# Mutations in a minibinder against BolA

A tyrosine sits on a helix of the gammaproteobacterial cell division protein BolA, in a site that also takes in a β-strand and several histidines. The starting design, a 64-residue minibinder, laid its sheet against that helix and paired with that strand.

Target sequence: MSNRVAMIQQRLEKLSPIKIELVDASADHAGHAQAGGAGHFFLTIVSEHFAGKNPVQRHQLVYQTLGDLMQSEIHALSIKAFTPDEYQTTED

Starting binder: QNRVFEFEREFGGKEYPVAYFEDDGYLVLFIRESDNEAFVMRVPKDDFEKGLKKAFEEKYKLIQ

The two are predicted to dock like this:
Amino acid sequence: MSNRVAMIQQRLEKLSPIKIELVDASADHAGHAQAGGAGHFFLTIVSEHFAGKNPVQRHQLVYQTLGDLMQSEIHALSIKAFTPDEYQTTED
Amino acid sequence: QNRVFEFEREFGGKEYPVAYFEDDGYLVLFIRESDNEAFVMRVPKDDFEKGLKKAFEEKYKLIQ
Repeated sequence: MSNRVAMIQQRLEKLSPIKIELVDASADHAGHAQAGGAGHFFLTIVSEHFAGKNPVQRHQLVYQTLGDLMQSEIHALSIKAFTPDEYQTTED
Repeated sequence: QNRVFEFEREFGGKEYPVAYFEDDGYLVLFIRESDNEAFVMRVPKDDFEKGLKKAFEEKYKLIQ
């Protein structure tokens, strides 16, 4: 597992998620001004913290939770954000 | 205050709900694919239209 993925997942634990799937989809190469290059990530996150929030509020919460990682490690992020109730039918 | 602004933007023949707010000299753009899915990118706020175009271009590269 890359350290970058672990850092992002650890930060997202603040949302007490029942599920985190994070895929590093970057094809970055060494030699960027940002050592190792900022990456492209796909995130699926399931958390009760999204309950009562509209889609914009959910994505904003994820952004705020990630904080400085959105500057240092993440160039672009695709987010799927669900409550546990919304997600439960896809685990079987 | 970091108020969220929302609008729709056509790109590549499709309309996308877009939301954004300011964060210290940047705009944080959310291009929504669905109620649960969005593409997120930070762009310099002094380049709004260029930044919005770049965000859509980055999103489309990802799906190709």

All structures and binding outcomes here were predicted from modeled complexes, not measured. Each variant was built on the running best, and residues belong to the binder unless marked as the target's.

## Glu37 to Gly, Met41 to Gln, Lys61 to Arg, Leu62 to Met

Once these mutations were in the sequence, predicted affinity was about unchanged. Gln41 and Glu58 gained hydrogen bonds to target His75, and Met62 reached target Phe41, but Gly37 gave up packing against target Lys80. Gains and losses may have canceled, and the starting design remained the running best.

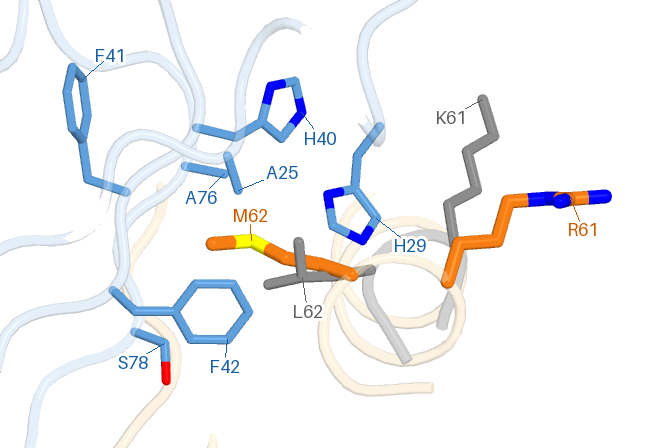
Leu62 to Met and Lys61 to Arg near target His29, His40 and Phe42, with old side chains gray, new ones orange and target residues blue. Here and below, any dashes link polar atoms that lie close in one sampled model; the discussion ignores those that don't recur across predictions.

## Phe30 to Ile, Met41 to Gln, Leu62 to Met

When these were introduced, predicted binding improved. Gln41 hydrogen-bonded to the backbone and side chain of target His75, which methionine had only grazed, and flexible Met62 added target Phe41 and Ala76 to leucine's contacts. The smaller Ile30 kept target His59 but left target Gln60 and Tyr63. Since the previous variant also had Gln41 and Met62, the difference may lie in Ile30 or in retaining Glu37 and Lys61. This became the running best.

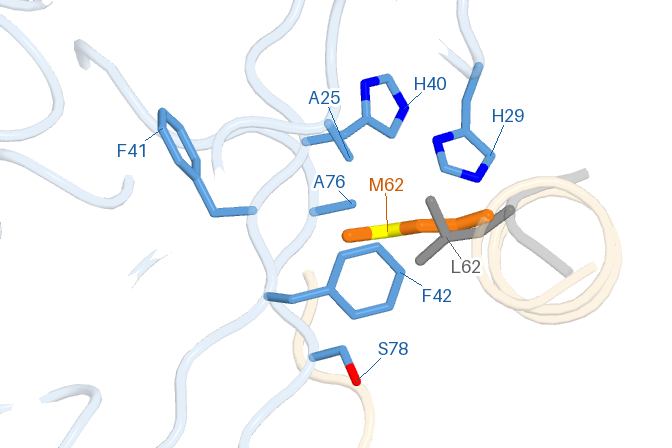
Leu62 to Met beside target His40, Phe41, Phe42 and Ala76.

## Val4 to Pro, Phe21 to Leu, Asp23 to Met, Arg32 to Val

With these changes made, modeled recognition deteriorated sharply. Leu21 lost the phenyl ring's contact with target Gln60, and target Tyr63 lost its hydrogen bonds from both Asp23 and Arg42. Stripping the tyrosine of polar partners probably contributed.

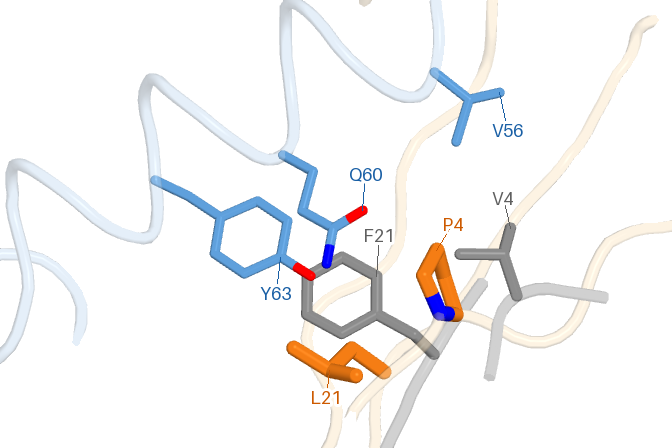
Phe21 to Leu and Val4 to Pro near target Val56, Gln60 and Tyr63.

## Ala19 to Met, Ile30 to Tyr, Arg32 to Ile, Ala38 to Gln

Once these were in place, predicted affinity was far lower, and the binder could not be placed reliably. Ala19, Ile30 and Ala38 had lain against target Val56 or His59, so enlarging all three may have crowded the target helix.

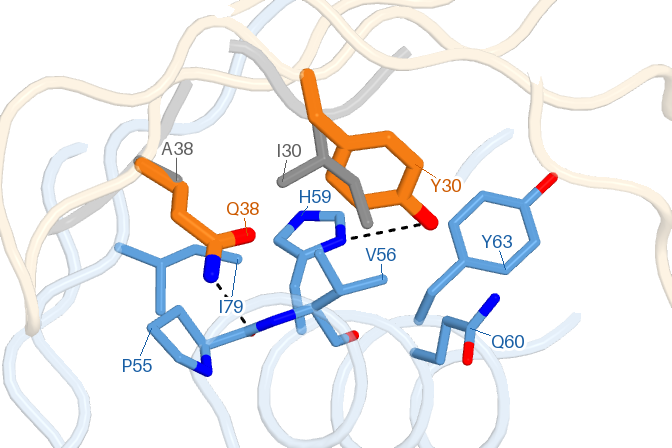
Ala38 to Gln and Ile30 to Tyr with target His59, Tyr63 and Ile79.

## Ile30 to Phe, Gln41 to Met, Lys53 to Glu, Met62 to Leu

Introducing this set weakened predicted binding. It restored the starting sequence except for Glu53, which made no lasting target contact. Phe30 regained its broader packing, but both hydrogen-bonding partners of target His75 were lost, suggesting that the extra packing was a poor trade.

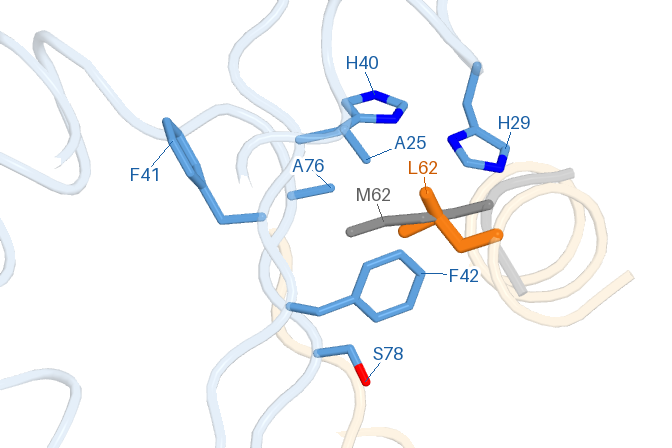
Met62 to Leu beside target His29, His40 and Phe42.

## Glu6 to Ile, Ile30 to Trp, Glu37 to Arg, Phe39 to Leu

After these mutations, computed recognition deteriorated greatly. Arg37 hydrogen-bonded to target Ser78 but put a positive charge beside target Lys80, where glutamate had been. Asn36 also lost hydrogen bonds to target Ala81 and Glu86. Repulsion or the bulk of Trp30 may have unsettled this end of the interface.

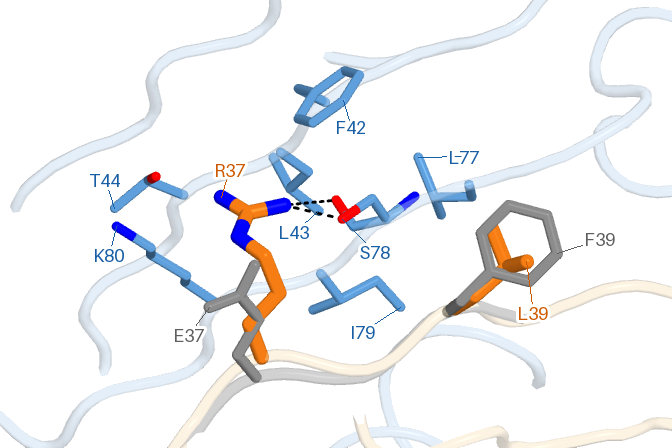
Glu37 to Arg and Phe39 to Leu near target Ser78 and Lys80.

## Phe21 to Asp, Val28 to Leu, Glu37 to Gln, Glu58 to Met

With these in the sequence, expected affinity was much lower. Asp21 took over from Asp23 in hydrogen-bonding to target Tyr63, but lacked phenylalanine's contact with target Gln60. Nonpolar Met58 rested on target His40 instead of bonding to target His75. A new bond from Gln37 to target Ser78 apparently did not compensate.

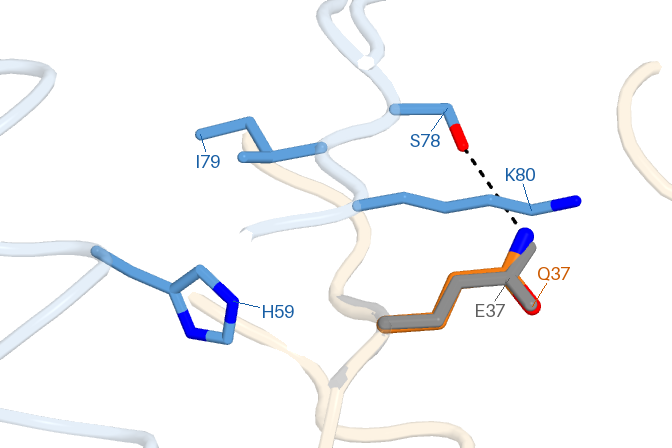
Glu37 to Gln beside target Ser78 and Lys80.

## Asp23 to Leu, Ala38 to Val, Arg42 to Gln, Glu58 to Tyr

When these entered the binder, predicted binding weakened severely, leaving no trustworthy arrangement to inspect. Plausible causes were replacing both polar partners of target Tyr63 and adding a branched side chain beside target His59.

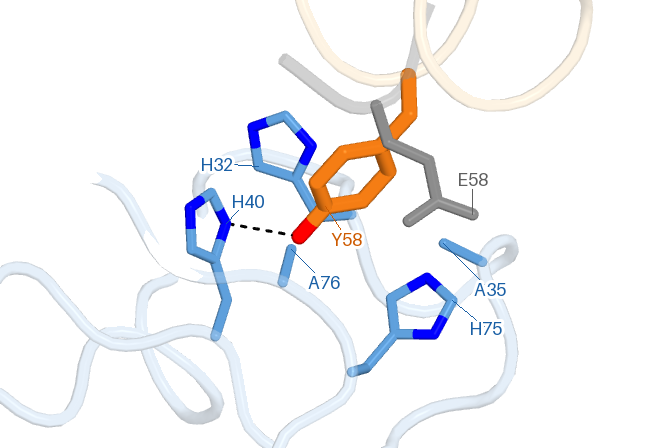
Glu58 to Tyr with target His40, His75 and Ala76.

## Phe21 to Asp, Arg42 to Gln, Glu58 to Tyr

Making these changes left modeled recognition far poorer. Asp21 hydrogen-bonded to target Gln60 and Gln42 to target Gln71, but both shorter side chains let go of target Tyr63. Tyr58 lay against target His75 without glutamate's hydrogen bond. Uncovering the target's tyrosine may have outweighed the new bonds.

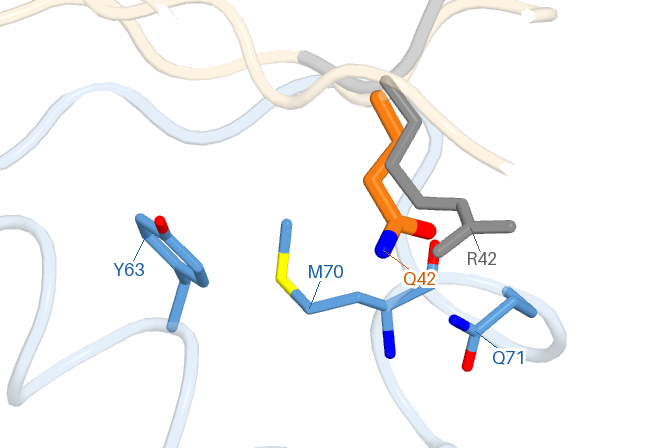
Arg42 to Gln near target Tyr63, Met70 and Gln71.

## Phe21 to His, Glu37 to Asp, Ala38 to Thr, Gln41 to Met

Once these were present, predicted affinity was lower. Thr38 kept the backbone pairing with target Ile79 but left target His59, which bonded to His21 instead. As before, methionine at 41 came with the loss of hydrogen bonds to target His75, a likely part of the cost.

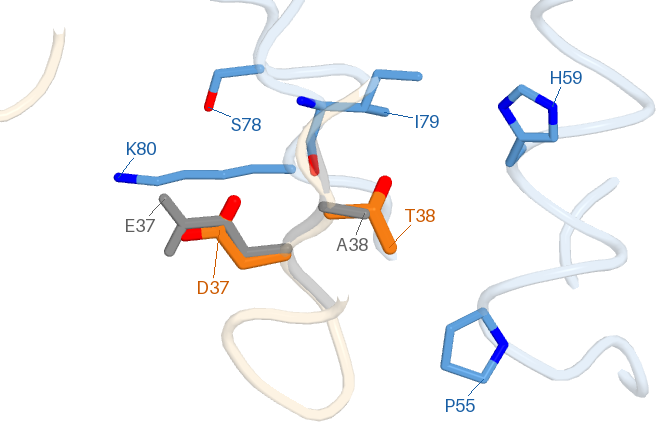
Ala38 to Thr and Glu37 to Asp near target His59, Ile79 and Lys80.

## Asp23 to Leu, Gln41 to Ser, Lys61 to Glu

With these introduced, computed binding weakened greatly. Leu23 still touched target Tyr63 but could not hydrogen-bond to it, and Arg42 disengaged from that ring. Ser41 contacted target Ala76 and seemed too short to replace glutamine's bonds to target His75.

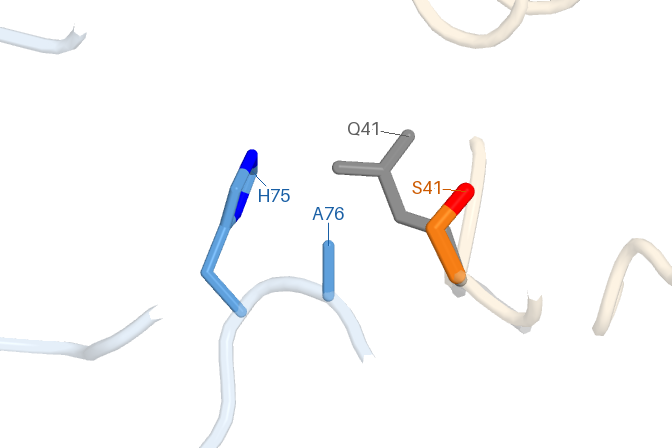
Gln41 to Ser beside target His75 and Ala76.

## Asn2 to His, Glu37 to Thr, Lys61 to Asp, Met62 to His

After these changes, predicted recognition deteriorated. His62 lost methionine's contact with target Ala76 but added hydrogen bonds to target His40 and the backbone of target Phe41, while Thr37 stayed against target Lys80. The contacts did not clearly explain the decline.

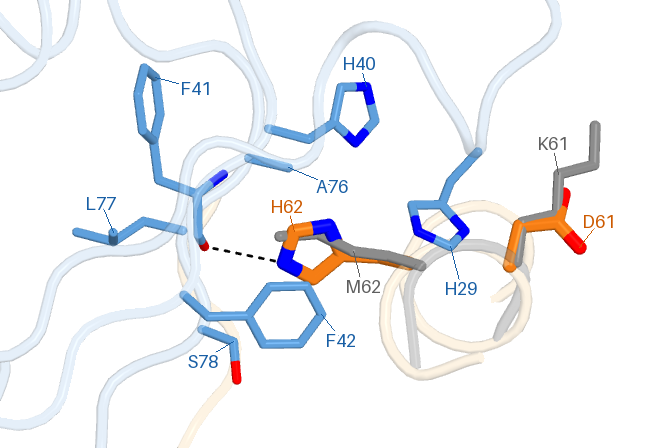
Met62 to His and Lys61 to Asp near target His29, His40, Phe41 and Phe42.

## Glu6 to Gln, Ala19 to Lys, Arg32 to Gly, Asp35 to Ser

Once the sequence held these, modeled affinity was far lower. Gly32 had no side chain to cover target Pro55, and Lys19 brought a charge to target Val56 in place of a methyl group. Both seemed poor matches for this nonpolar patch.

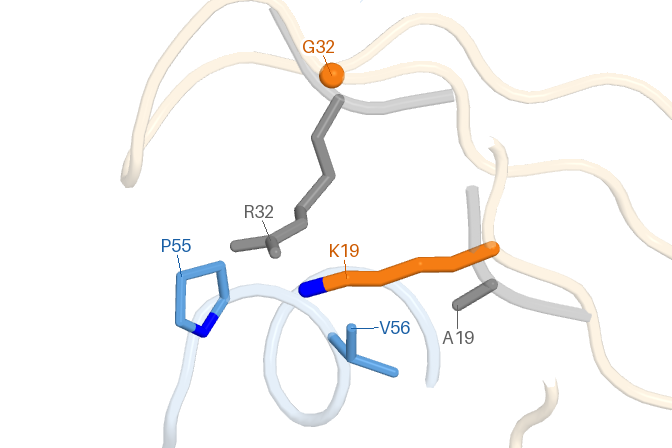
Ala19 to Lys and Arg32 to Gly beside target Pro55 and Val56.

## Gln1 to Asn, Arg32 to Leu, Lys61 to Arg, Ile63 to Leu

When these were introduced, predicted binding improved. Leu32 covered target Pro55 as arginine had, perhaps suiting the nonpolar ring better. Arg61 hydrogen-bonded to the backbone of target His29, which lysine had only brushed. Asn1 and Leu63 made little or no target contact, though no mutation was tested alone. All four were carried into the new running best.

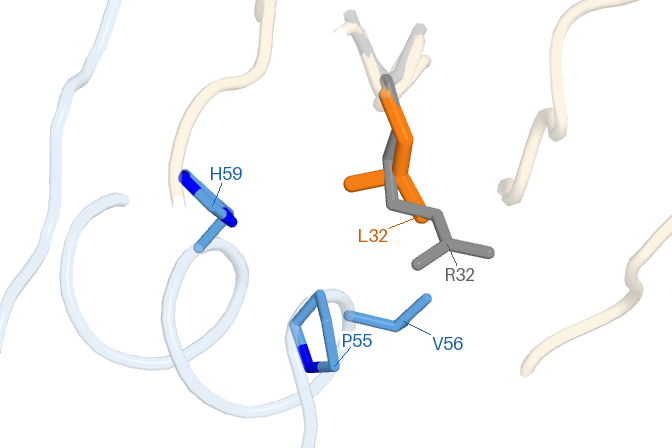
Arg32 to Leu near target Pro55, Val56 and His59.

## Ile30 to His, Ala38 to Phe, Gln41 to Ala

With these made, computed recognition deteriorated steeply. Bulky Phe38 reached target Pro55, apparently displacing Leu32, and Asn36 lost bonds to target Ala81 and Glu86. His30 left target Gln60, while Ala41 lost all of glutamine's hold on target His75.

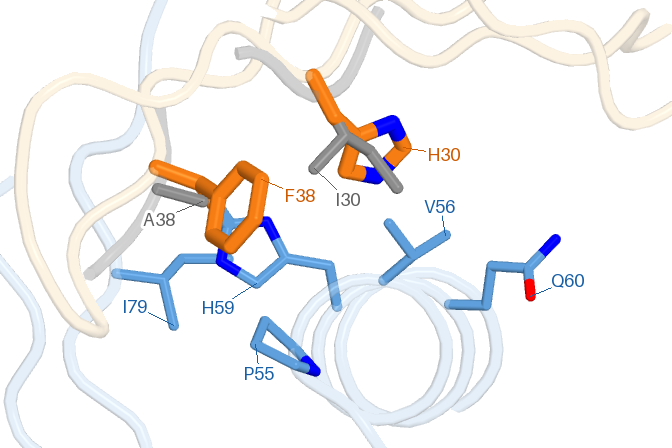
Ala38 to Phe and Ile30 to His near target Pro55, His59 and Ile79.

## Phe21 to Tyr, Asp35 to Ile, Ala38 to Pro

Once these were included, expected affinity was much lower, and the binder's position was uncertain. Proline has no backbone NH, so it may have broken the strand pairing that Ala38 made with target Ile79.

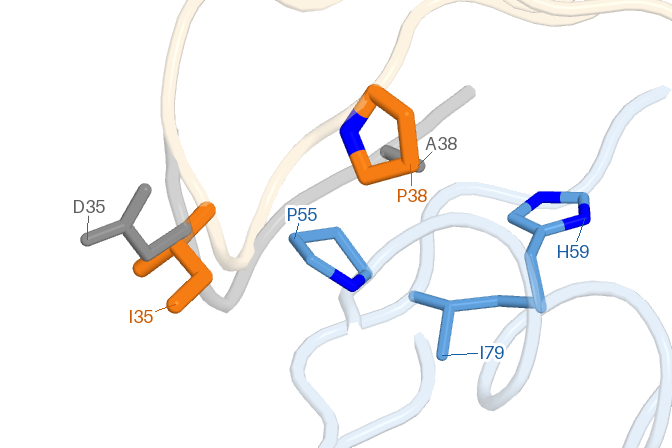
Ala38 to Pro and Asp35 to Ile with target Pro55, His59 and Ile79.

## Glu15 to Thr, Glu58 to Ser, Lys59 to Met

Introducing these weakened modeled binding. Glu58 had hydrogen-bonded to target His40 and His75, and the short serine bonded to neither. That loss was the likeliest cause, although positions 15 and 59, both off the interface, could have acted through the fold.

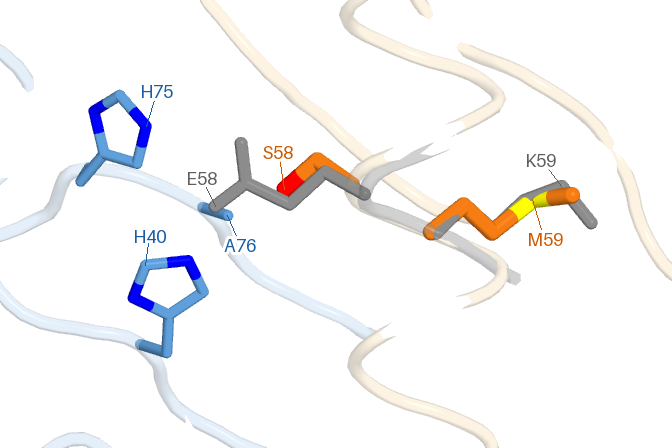
Glu58 to Ser and Lys59 to Met with target His40, His75 and Ala76.

## Phe21 to Thr, Asp23 to Trp, Ile30 to Thr

After these mutations, predicted recognition deteriorated. Trp23 spread across target Tyr63, Gln64 and Gly67, but the tyrosine lost its hydrogen bonds from positions 23 and 42. Both threonines also covered less of the target helix, which the larger ring apparently could not offset.

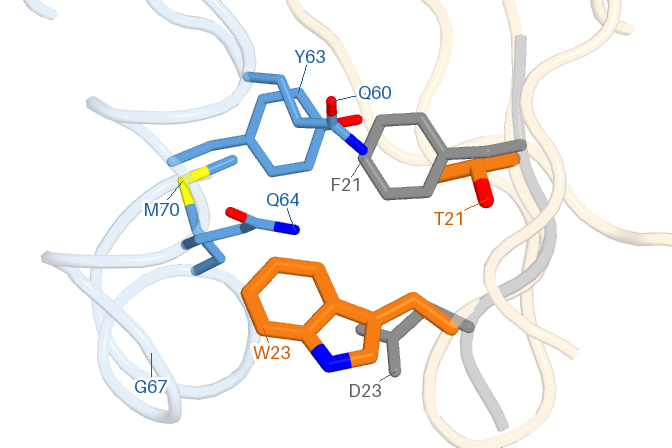
Asp23 to Trp and Phe21 to Thr near target Gln60, Tyr63, Gln64 and Gly67.

## The mutations carried forward

The overall best combined Phe30 to Ile, Met41 to Gln and Leu62 to Met with Gln1 to Asn, Arg32 to Leu, Lys61 to Arg and Ile63 to Leu. Its predicted binding was far better than the starting design's, and its interface was modeled with confidence.

Final binder: NNRVFEFEREFGGKEYPVAYFEDDGYLVLIILESDNEAFVQRVPKDDFEKGLKKAFEEKYRMLQ

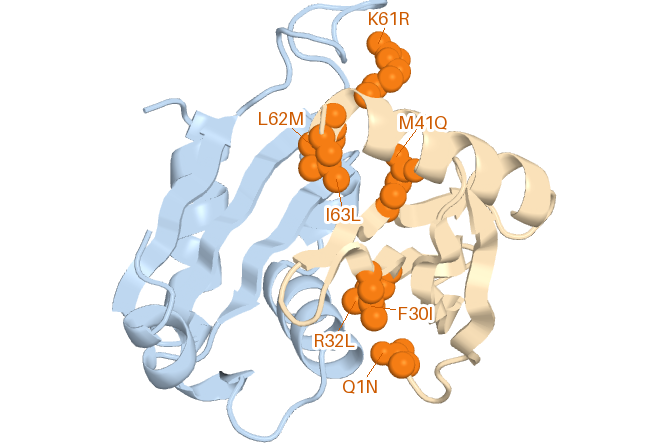
The final complex, with the target pale blue, the binder pale orange and side chains that differ from the start as orange spheres.

Because mutations came in groups, preferences at single positions remained inferences. The predictions favored backbone pairing of Asn36, Ala38 and Val40 with target Ala81, Ile79 and Leu77, with a small alanine at 38 and Glu37 beside target Lys80. Around target Tyr63, they favored packing from aromatic Phe21 and from Val28, plus hydrogen bonds from Asp23 and Arg42. Nonpolar Ala19, Ile30 and Leu32 suited the target helix from Pro55 to Gln60.

Among the target's histidines, the predictions favored long polar side chains: Gln41 and Glu58 for target His75, and Arg61 for the backbone of target His29. Met62 supplied packing against target His40 and Phe42. They disfavored variants with a larger residue or proline at 38, glycine at 32, positive charge at 19 or 37, or fewer hydrogen bonds to target Tyr63 and His75.